# Nanobody variants against Gp157

The surface of Gp157 covered by this nanobody combined hydrophobic strand residues, a helical stretch near the C-terminus, and loops bearing prolines and aspartates. All structures and binding outcomes described here were computed rather than measured.

Target sequence: MTVKNIRFINGENVIADVVEETEDTITLQDSIVAMPVSEDGVQIGFAPWAPLQDPDIDDLTVAKHHVMYITKPSPSLEEQFNKMFNRIQVQSKKIIMP

Starting nanobody: EVQLVESGGGVVQPGGSLRLSCAASGFTGSFYRMYWYRQAAGIERELIASIRGRGRTEYVDSVKGRFTISRDNSENTMYLQMNSLRAEDTGLYYCAALYGALFEPLEKYWGQGTLVTVSS

The two are predicted to dock like this:
């Protein structure tokens, strides 16, 4: 699981789990785009980046030439992402101790 | 305004069954994901099951095979069928939903919880 901040050349800031990278593409899961939700610009909300994608499809493959940069999210932003999606796979690795 | 209301909690003996309901109202689109959580006394609220899409479900190991999450196709009601209940299943059960109108930010909504007590 590799959560990244991705800025696209169209100016969108996307948070996603990057699950595959090839020479020309990156493949994302749970992609969300940052948008301001307060008048002072301090509060950031997140909307689905591909809201018309079939909800049963996990992967979204993007051509790298649309990417301006990829960076590591802050710990708090990564925590927010993980809380939003609450993946069972992440939860199921917390093993009940005998 | 999105509202979630749980029902169906109660007292049941070990080995028994219970069916919880979560009625959703006040939305104009599809929920991105819906969830059941539970909280035992003195413990953080834990995710136990989720449903998305046309019925894709996921469960934590401790409830897999005993609990079934489902959704009524004709109504916005989610269910949790709980079978083979154990004392450790006792707790306050919450439904939650991740929702936003199309092209709007996602928000997580919570119900008030319904109490499940498993005792002999």
């Amino acid at each position: 699981m590799t959560v990244k901040n991705i800025r696209f050349i169209n100016g969108e800031n996307v948070i996603a789990d990057v699950v595959e990278e090839t020479e020309d593409t990156i493949t994302l899961q749970d992609s969300i785009v940052a948008m301001p939700v307060s008048e002072d610009g301090v509060q950031i909300g997140f909307a689905p980046w591909a809201p018309l994608q079939d909800p049963d499809i996990d992967d979204l493959t993007v051509a790298k030439h649309h990417v301006m940069y990829i960076t590591k999210p802050s710990p708090s932003l990564e925590e927010q992402f993980n809380k939003m999606f609450n993946r069972i796979q992440v939860q199921s690795k917390k093993i009940i101790m005998p | 305004e999105v509202q979630l209301v749980e029902s169906g909690g109660g007292v049941v003996q070990p080995g028994g069954s219970l069916r919880l309901s979560c009625a959703a109202s006040g939305f104009t689109g599809s929920f991105y994901r819906m969830y059941w959580y539970r909280q035992a006394a003195g413990i953080e609220r834990e995710l136990i099951a989720s449903i998305r899409g046309r019925g894709r479900t996921e469960y934590v190991d401790s409830v897999k095979g005993r609990f079934t999450i489902s959704r009524d196709n004709s109504e916005n009601t989610m269910y949790l069928q709980m079978n083979s209940l154990r004392a450790e299943d006792t707790g306050l059960y919450y439904c939650a939903a991740l929702y936003g109108a199309l092209f709007e930010p996602l928000e997580k909504y919570w119900g008030q919880g319904t109490l499940v007590t498993v005792s002999s």

Each trial made one mutation in the reference, the best design up to that point, and the mutation was carried forward only if the variant ranked better.

## Trial 1: L106F

Leu106 in the nanobody's CDR3 lay against target Pro48 and Met84 and made a backbone-to-backbone hydrogen bond with Phe46. With L106F, predicted binding was essentially unchanged, so leucine stayed. The ring preserved those contacts and also reached target Ile32, Ala47 and Phe85. Binder Tyr32 lost its contact with Phe85, which may have offset the extra packing.

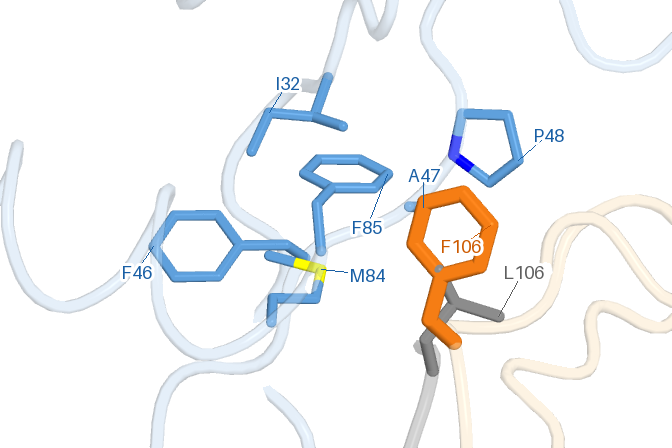
L106F, with the old side chain in gray, the new one in orange, and target Ile32, Phe46, Ala47, Pro48, Met84 and Phe85 in blue. In every panel, a dashed line is a polar contact in that particular model; some don't hold up in repeat predictions, and the text doesn't count them.

## Trial 2: F103I

Phe103 in CDR3 rested on target Pro51. The F103I variant was a poorer predicted binder. Isoleucine lost the proline contact and only grazed target Met35, suggesting that a short, branched side chain could not cover the proline as a flat ring did.

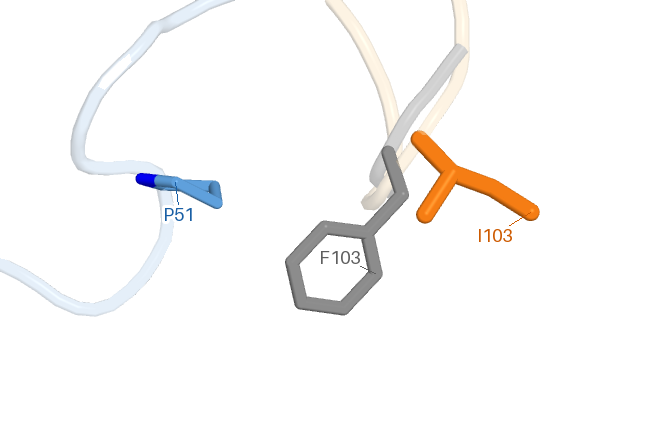
F103I beside target Pro51.

## Trial 3: R54Y

Arg54 in CDR2 formed salt bridges with target Asp54 and Asp56, and its backbone hydrogen-bonded to Asp56. R54Y ranked about level with the reference. Tyrosine retained only the backbone bond, while binder Arg52 gained a hydrogen bond to the backbone of target Pro55. The salt bridges apparently contributed little net benefit.

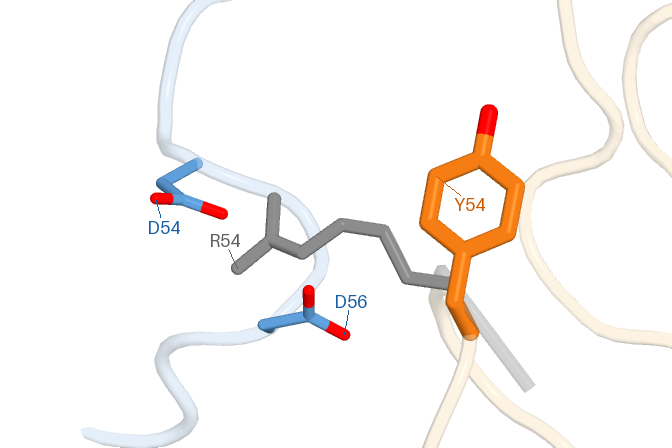
R54Y near target Asp54 and Asp56.

## Trial 4: R54S

R54S replaced the same aspartate-bridging arginine with a much shorter side chain. Predicted binding improved, and the variant became the reference. Serine gave up the old contacts and hydrogen-bonded to target Asp58. A small hydroxyl may suit this acidic loop because it can bond without the cost of immobilizing a long, flexible chain.

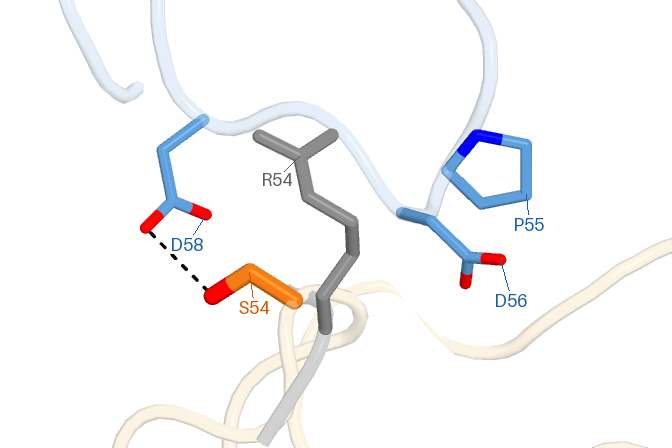
R54S with target Pro55, Asp56 and Asp58, the old binder superimposed on the new pose.

## Trial 5: R52L

In the new reference, Arg52 of CDR2 hydrogen-bonded to target Gln29. The predicted effect of R52L was negative. Leucine lost that bond and lay against target Asp58, probably a poor match because a hydrocarbon side chain offers a carboxylate no polar partner.

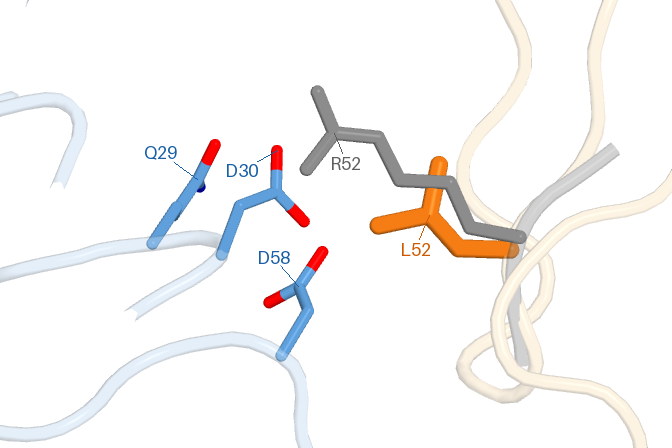
R52L among target Gln29, Asp30 and Asp58.

## Trial 6: L106K

Leu106 in CDR3 now touched target Pro48, Met84 and Phe85, with its backbone still bonded to Phe46. L106K was predicted to impair binding severely. The variant could not be placed reliably on the target, so its contacts are unknown. Burying a charge among hydrophobic residues was the likely obstacle.

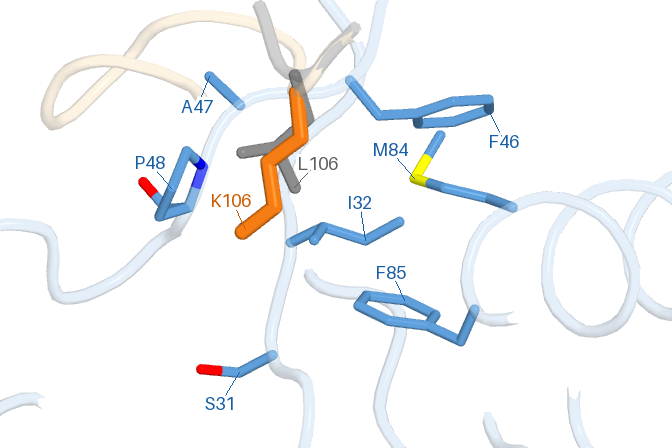
L106K superimposed on the earlier design's pose, with target residues including Ile32, Phe46, Pro48, Met84 and Phe85.

## Trial 7: Y35R

Tyr35 in CDR1 sat against target Phe85 and Asn86 and hydrogen-bonded to the Phe85 backbone. Y35R ranked far worse. Arginine kept these contacts and added hydrogen bonds to Asn86 and the Met84 backbone, although binder Pro105 lost contact with target Gly45. The contacts do not readily explain so large a drop; stripping water from the charged group may have cost more than the bonds repaid.

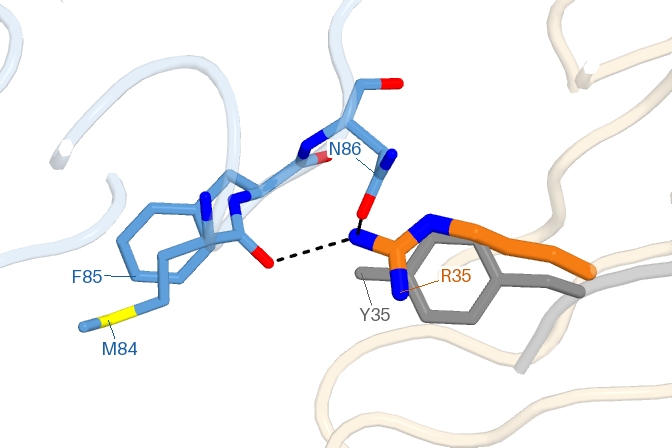
Y35R against target Met84, Phe85 and Asn86.

## Trial 8: S54L

S54L replaced the CDR2 serine that bonded to target Asp58. Predicted binding was reduced. Leucine made only a backbone hydrogen bond to target Asp56. Elsewhere, binder Leu47 and Glu58 came away from target Ile88, and Arg52 lost its bond to Gln29, suggesting that exchanging the hydroxyl for nonpolar bulk shifted how the nanobody sat.

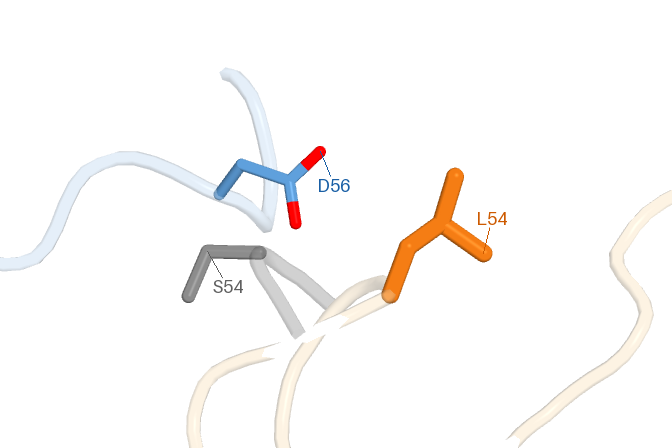
S54L with target Asp56, the old binder superimposed on the new pose.

## Trial 9: R33N

Arg33 in CDR1 formed a salt bridge with target Asp30 and leaned on Phe85. R33N gave a poorer predicted binder. Asparagine lost the salt bridge and scarcely reached Phe85, and binder Arg52 no longer bonded to target Gln29. The position seemed to call for both length and positive charge.

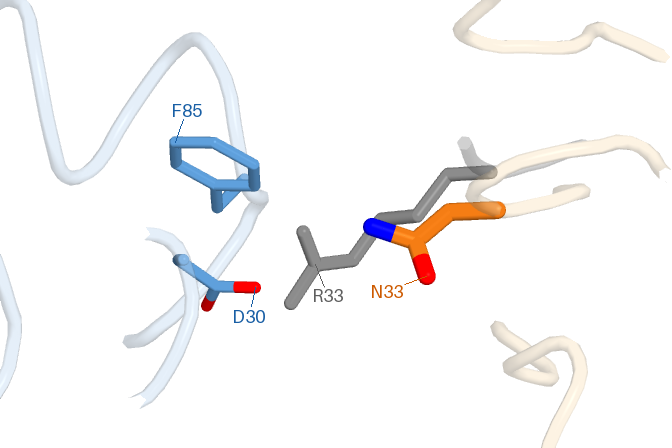
R33N with target Asp30 and Phe85.

## Trial 10: S30Q

Ser30 in CDR1 touched target Pro55. S30Q left predicted binding about the same. Glutamine met the same proline and found no further partner, so its extra length apparently went unused.

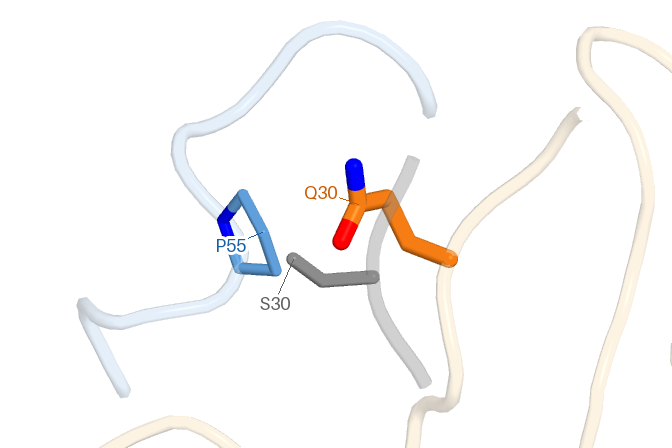
S30Q beside target Pro55.

## Trial 11: L106F

L106F was made again, now alongside Ser54, replacing the CDR3 leucine that contacted target Pro48, Met84 and Phe85. The mutation was predicted to improve binding and was carried forward. Phenylalanine kept those contacts and the backbone bond, and added packing against Ile32, Phe46 and Ala47. Binder Asn73 also gained a hydrogen bond to target Asp56, and binder Lys108 gained one to the Met84 backbone.

Fuller occupation of the hydrophobic pocket probably helped. However, similar packing brought no gain in trial 1, so the benefit appeared to depend on the residue at binder position 54.

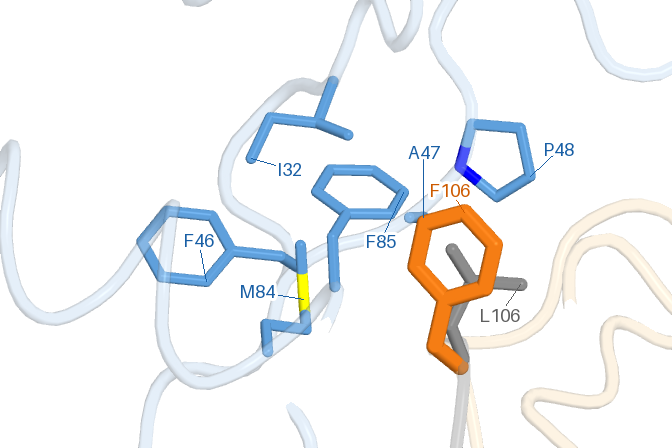
L106F among target Ile32, Phe46, Ala47, Pro48, Met84 and Phe85.

## Trial 12: F103Y

F103Y added a hydroxyl to the CDR3 ring that lay on target Pro51. The predicted effect was neutral. Tyrosine held the same contact, which, taken with the isoleucine result, suggested that the aromatic ring was what mattered.

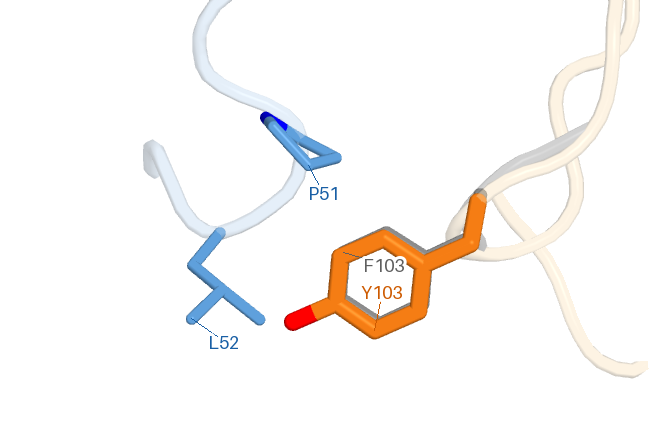
F103Y near target Pro51 and Leu52.

## Trial 13: F106W

Phe106 in CDR3 occupied the pocket between the target's strands and its helical Met84 and Phe85. F106W produced a much poorer predicted binder. Tryptophan kept the backbone bond to Phe46 but packed only against Pro48, while binder Tyr32 moved from Pro48 to target Asp30 and Phe85. The indole was probably too large for a space that accepted leucine and phenylalanine.

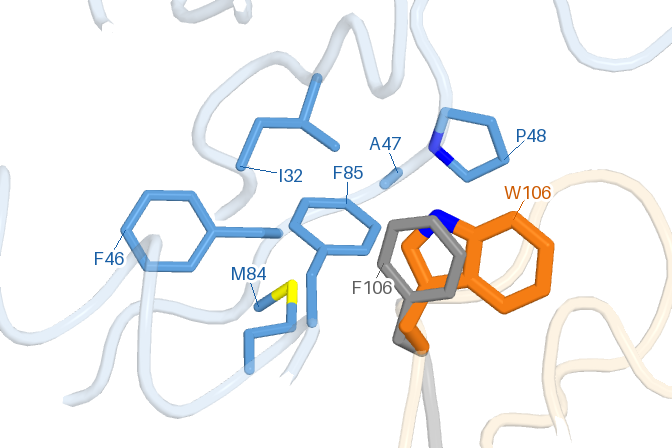
F106W with target Ile32, Phe46, Ala47, Pro48, Met84 and Phe85.

## Trial 14: Y35H

Y35H put a smaller ring in place of the CDR1 tyrosine that spanned target Phe85 and Asn86. The variant ranked worse. Histidine touched and hydrogen-bonded to Asn86, but lost both the packing and the backbone bond with Phe85. Together with Y35R, this pointed to a need for tyrosine's reach without a charge.

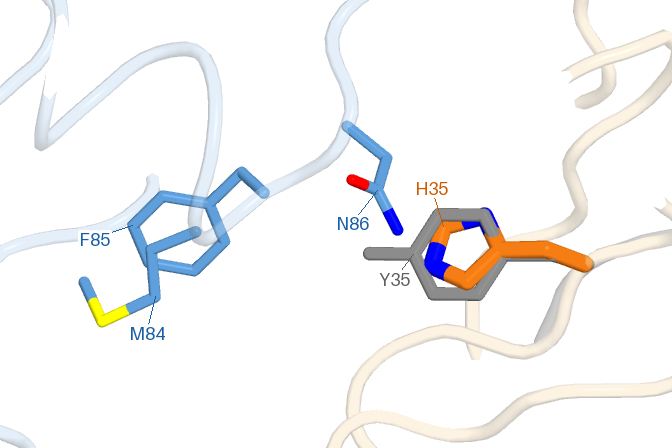
Y35H beside target Met84, Phe85 and Asn86.

## Trial 15: R33L

R33L exchanged the CDR1 arginine, paired with target Asp30 and resting on Phe85, for a nonpolar residue. Predicted binding was sharply reduced. Leucine still touched Phe85, but the salt bridge was gone, and binder Arg52 left target Gln29 and came close to the like-charged Arg87. As with asparagine, losing the partner for Asp30 was a likely cause, perhaps compounded here by repulsion.

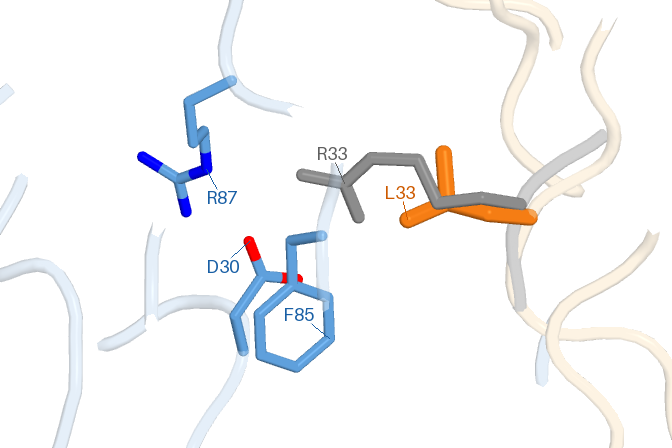
R33L with target Asp30, Phe85 and Arg87.

## Trial 16: E107T

Glu107 in CDR3 had no persistent contact with the target. Predicted binding was effectively unchanged by E107T. Threonine found no partner either, as expected for a side chain outside the interface.

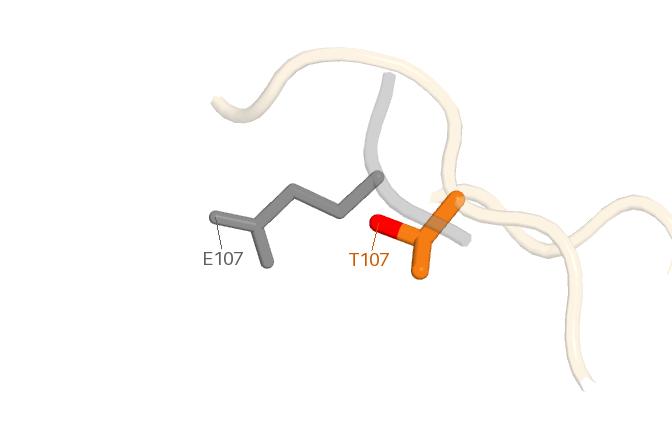
E107T, with no target residue near enough to be drawn.

## Trial 17: R52S

In this reference, Arg52 of CDR2 hydrogen-bonded to target Gln29 and formed a salt bridge with Asp30. The predicted effect of R52S was strongly negative. Serine lost both interactions and only brushed target Asp58, which gained a salt bridge from binder Arg56. Like leucine, serine presumably lacked the reach and charge to engage Gln29 and Asp30.

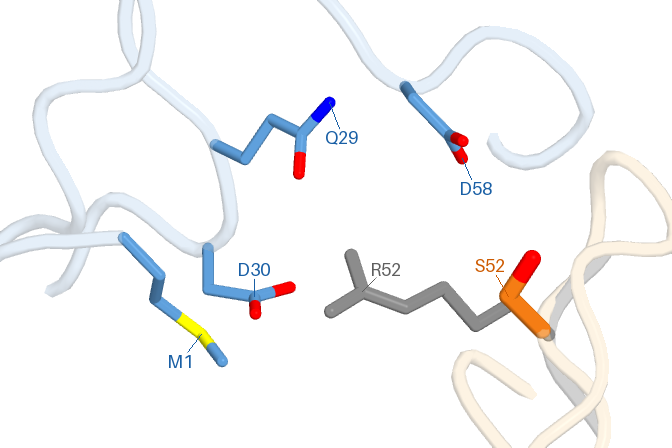
R52S among target Met1, Gln29, Asp30 and Asp58.

## Trial 18: G100S

Gly100 in CDR3 made no lasting contact with the target. G100S ranked better and became the reference. Serine settled against target Pro48 and binder Phe103 extended onto Leu52, although the hydrogen bonds gained in trial 11 disappeared. A small side chain may have filled a gap and steadied the loop.

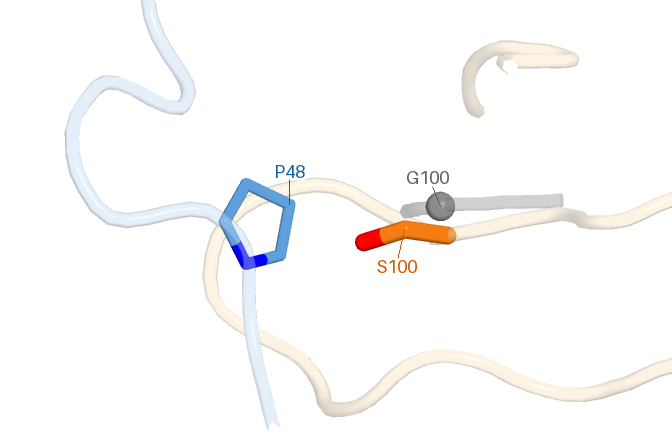
G100S beside target Pro48.

## The final design

The best design overall carried R54S, G100S and L106F. It was a far better predicted binder than the starting nanobody, and its interface was modelled with confidence.

Final nanobody: EVQLVESGGGVVQPGGSLRLSCAASGFTGSFYRMYWYRQAAGIERELIASIRGSGRTEYVDSVKGRFTISRDNSENTMYLQMNSLRAEDTGLYYCAALYSALFEPFEKYWGQGTLVTVSS

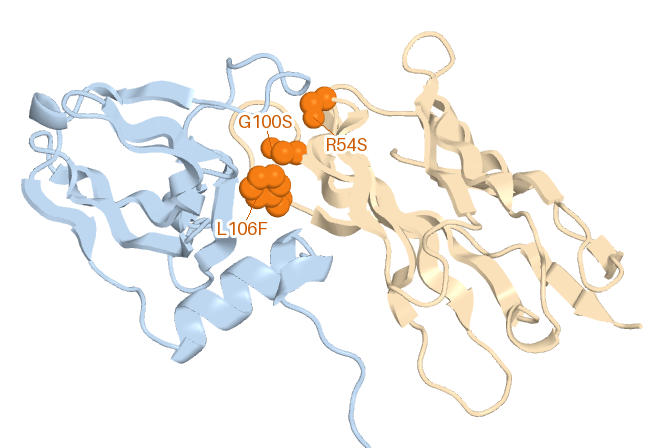
The final complex, with the target in pale blue, the binder in pale orange, and side chains that differ from the start as orange spheres.

## What Gp157 wants from a binder

On the hydrophobic face, the predictions favored a closely fitted CDR3. Phenylalanine was preferred at binder position 106 when Ser54 was present, packing between target Ile32, Pro48, Met84 and Phe85 while its backbone bonded to Phe46. An aromatic ring at 103 covered target Pro51, and serine at 100 added contact with Pro48.

At the polar sites, they favored arginine at binder positions 33 and 52, facing target Asp30 and Gln29, and a small hydrogen-bonding residue at 54, facing Asp58. Binder Tyr35 engaged target Phe85 and Asn86. Framework Tyr37, Leu47 and Val60 extended the modelled interface over Asn86 and Ile88 but were never varied.

The predictions argued against lysine or tryptophan at binder position 106, isoleucine at 103, arginine or histidine at 35, leucine at 54, and shorter, neutral residues at 33 or 52. Fit and chemical environment were better guides to predicted binding than simply adding hydrogen bonds or salt bridges.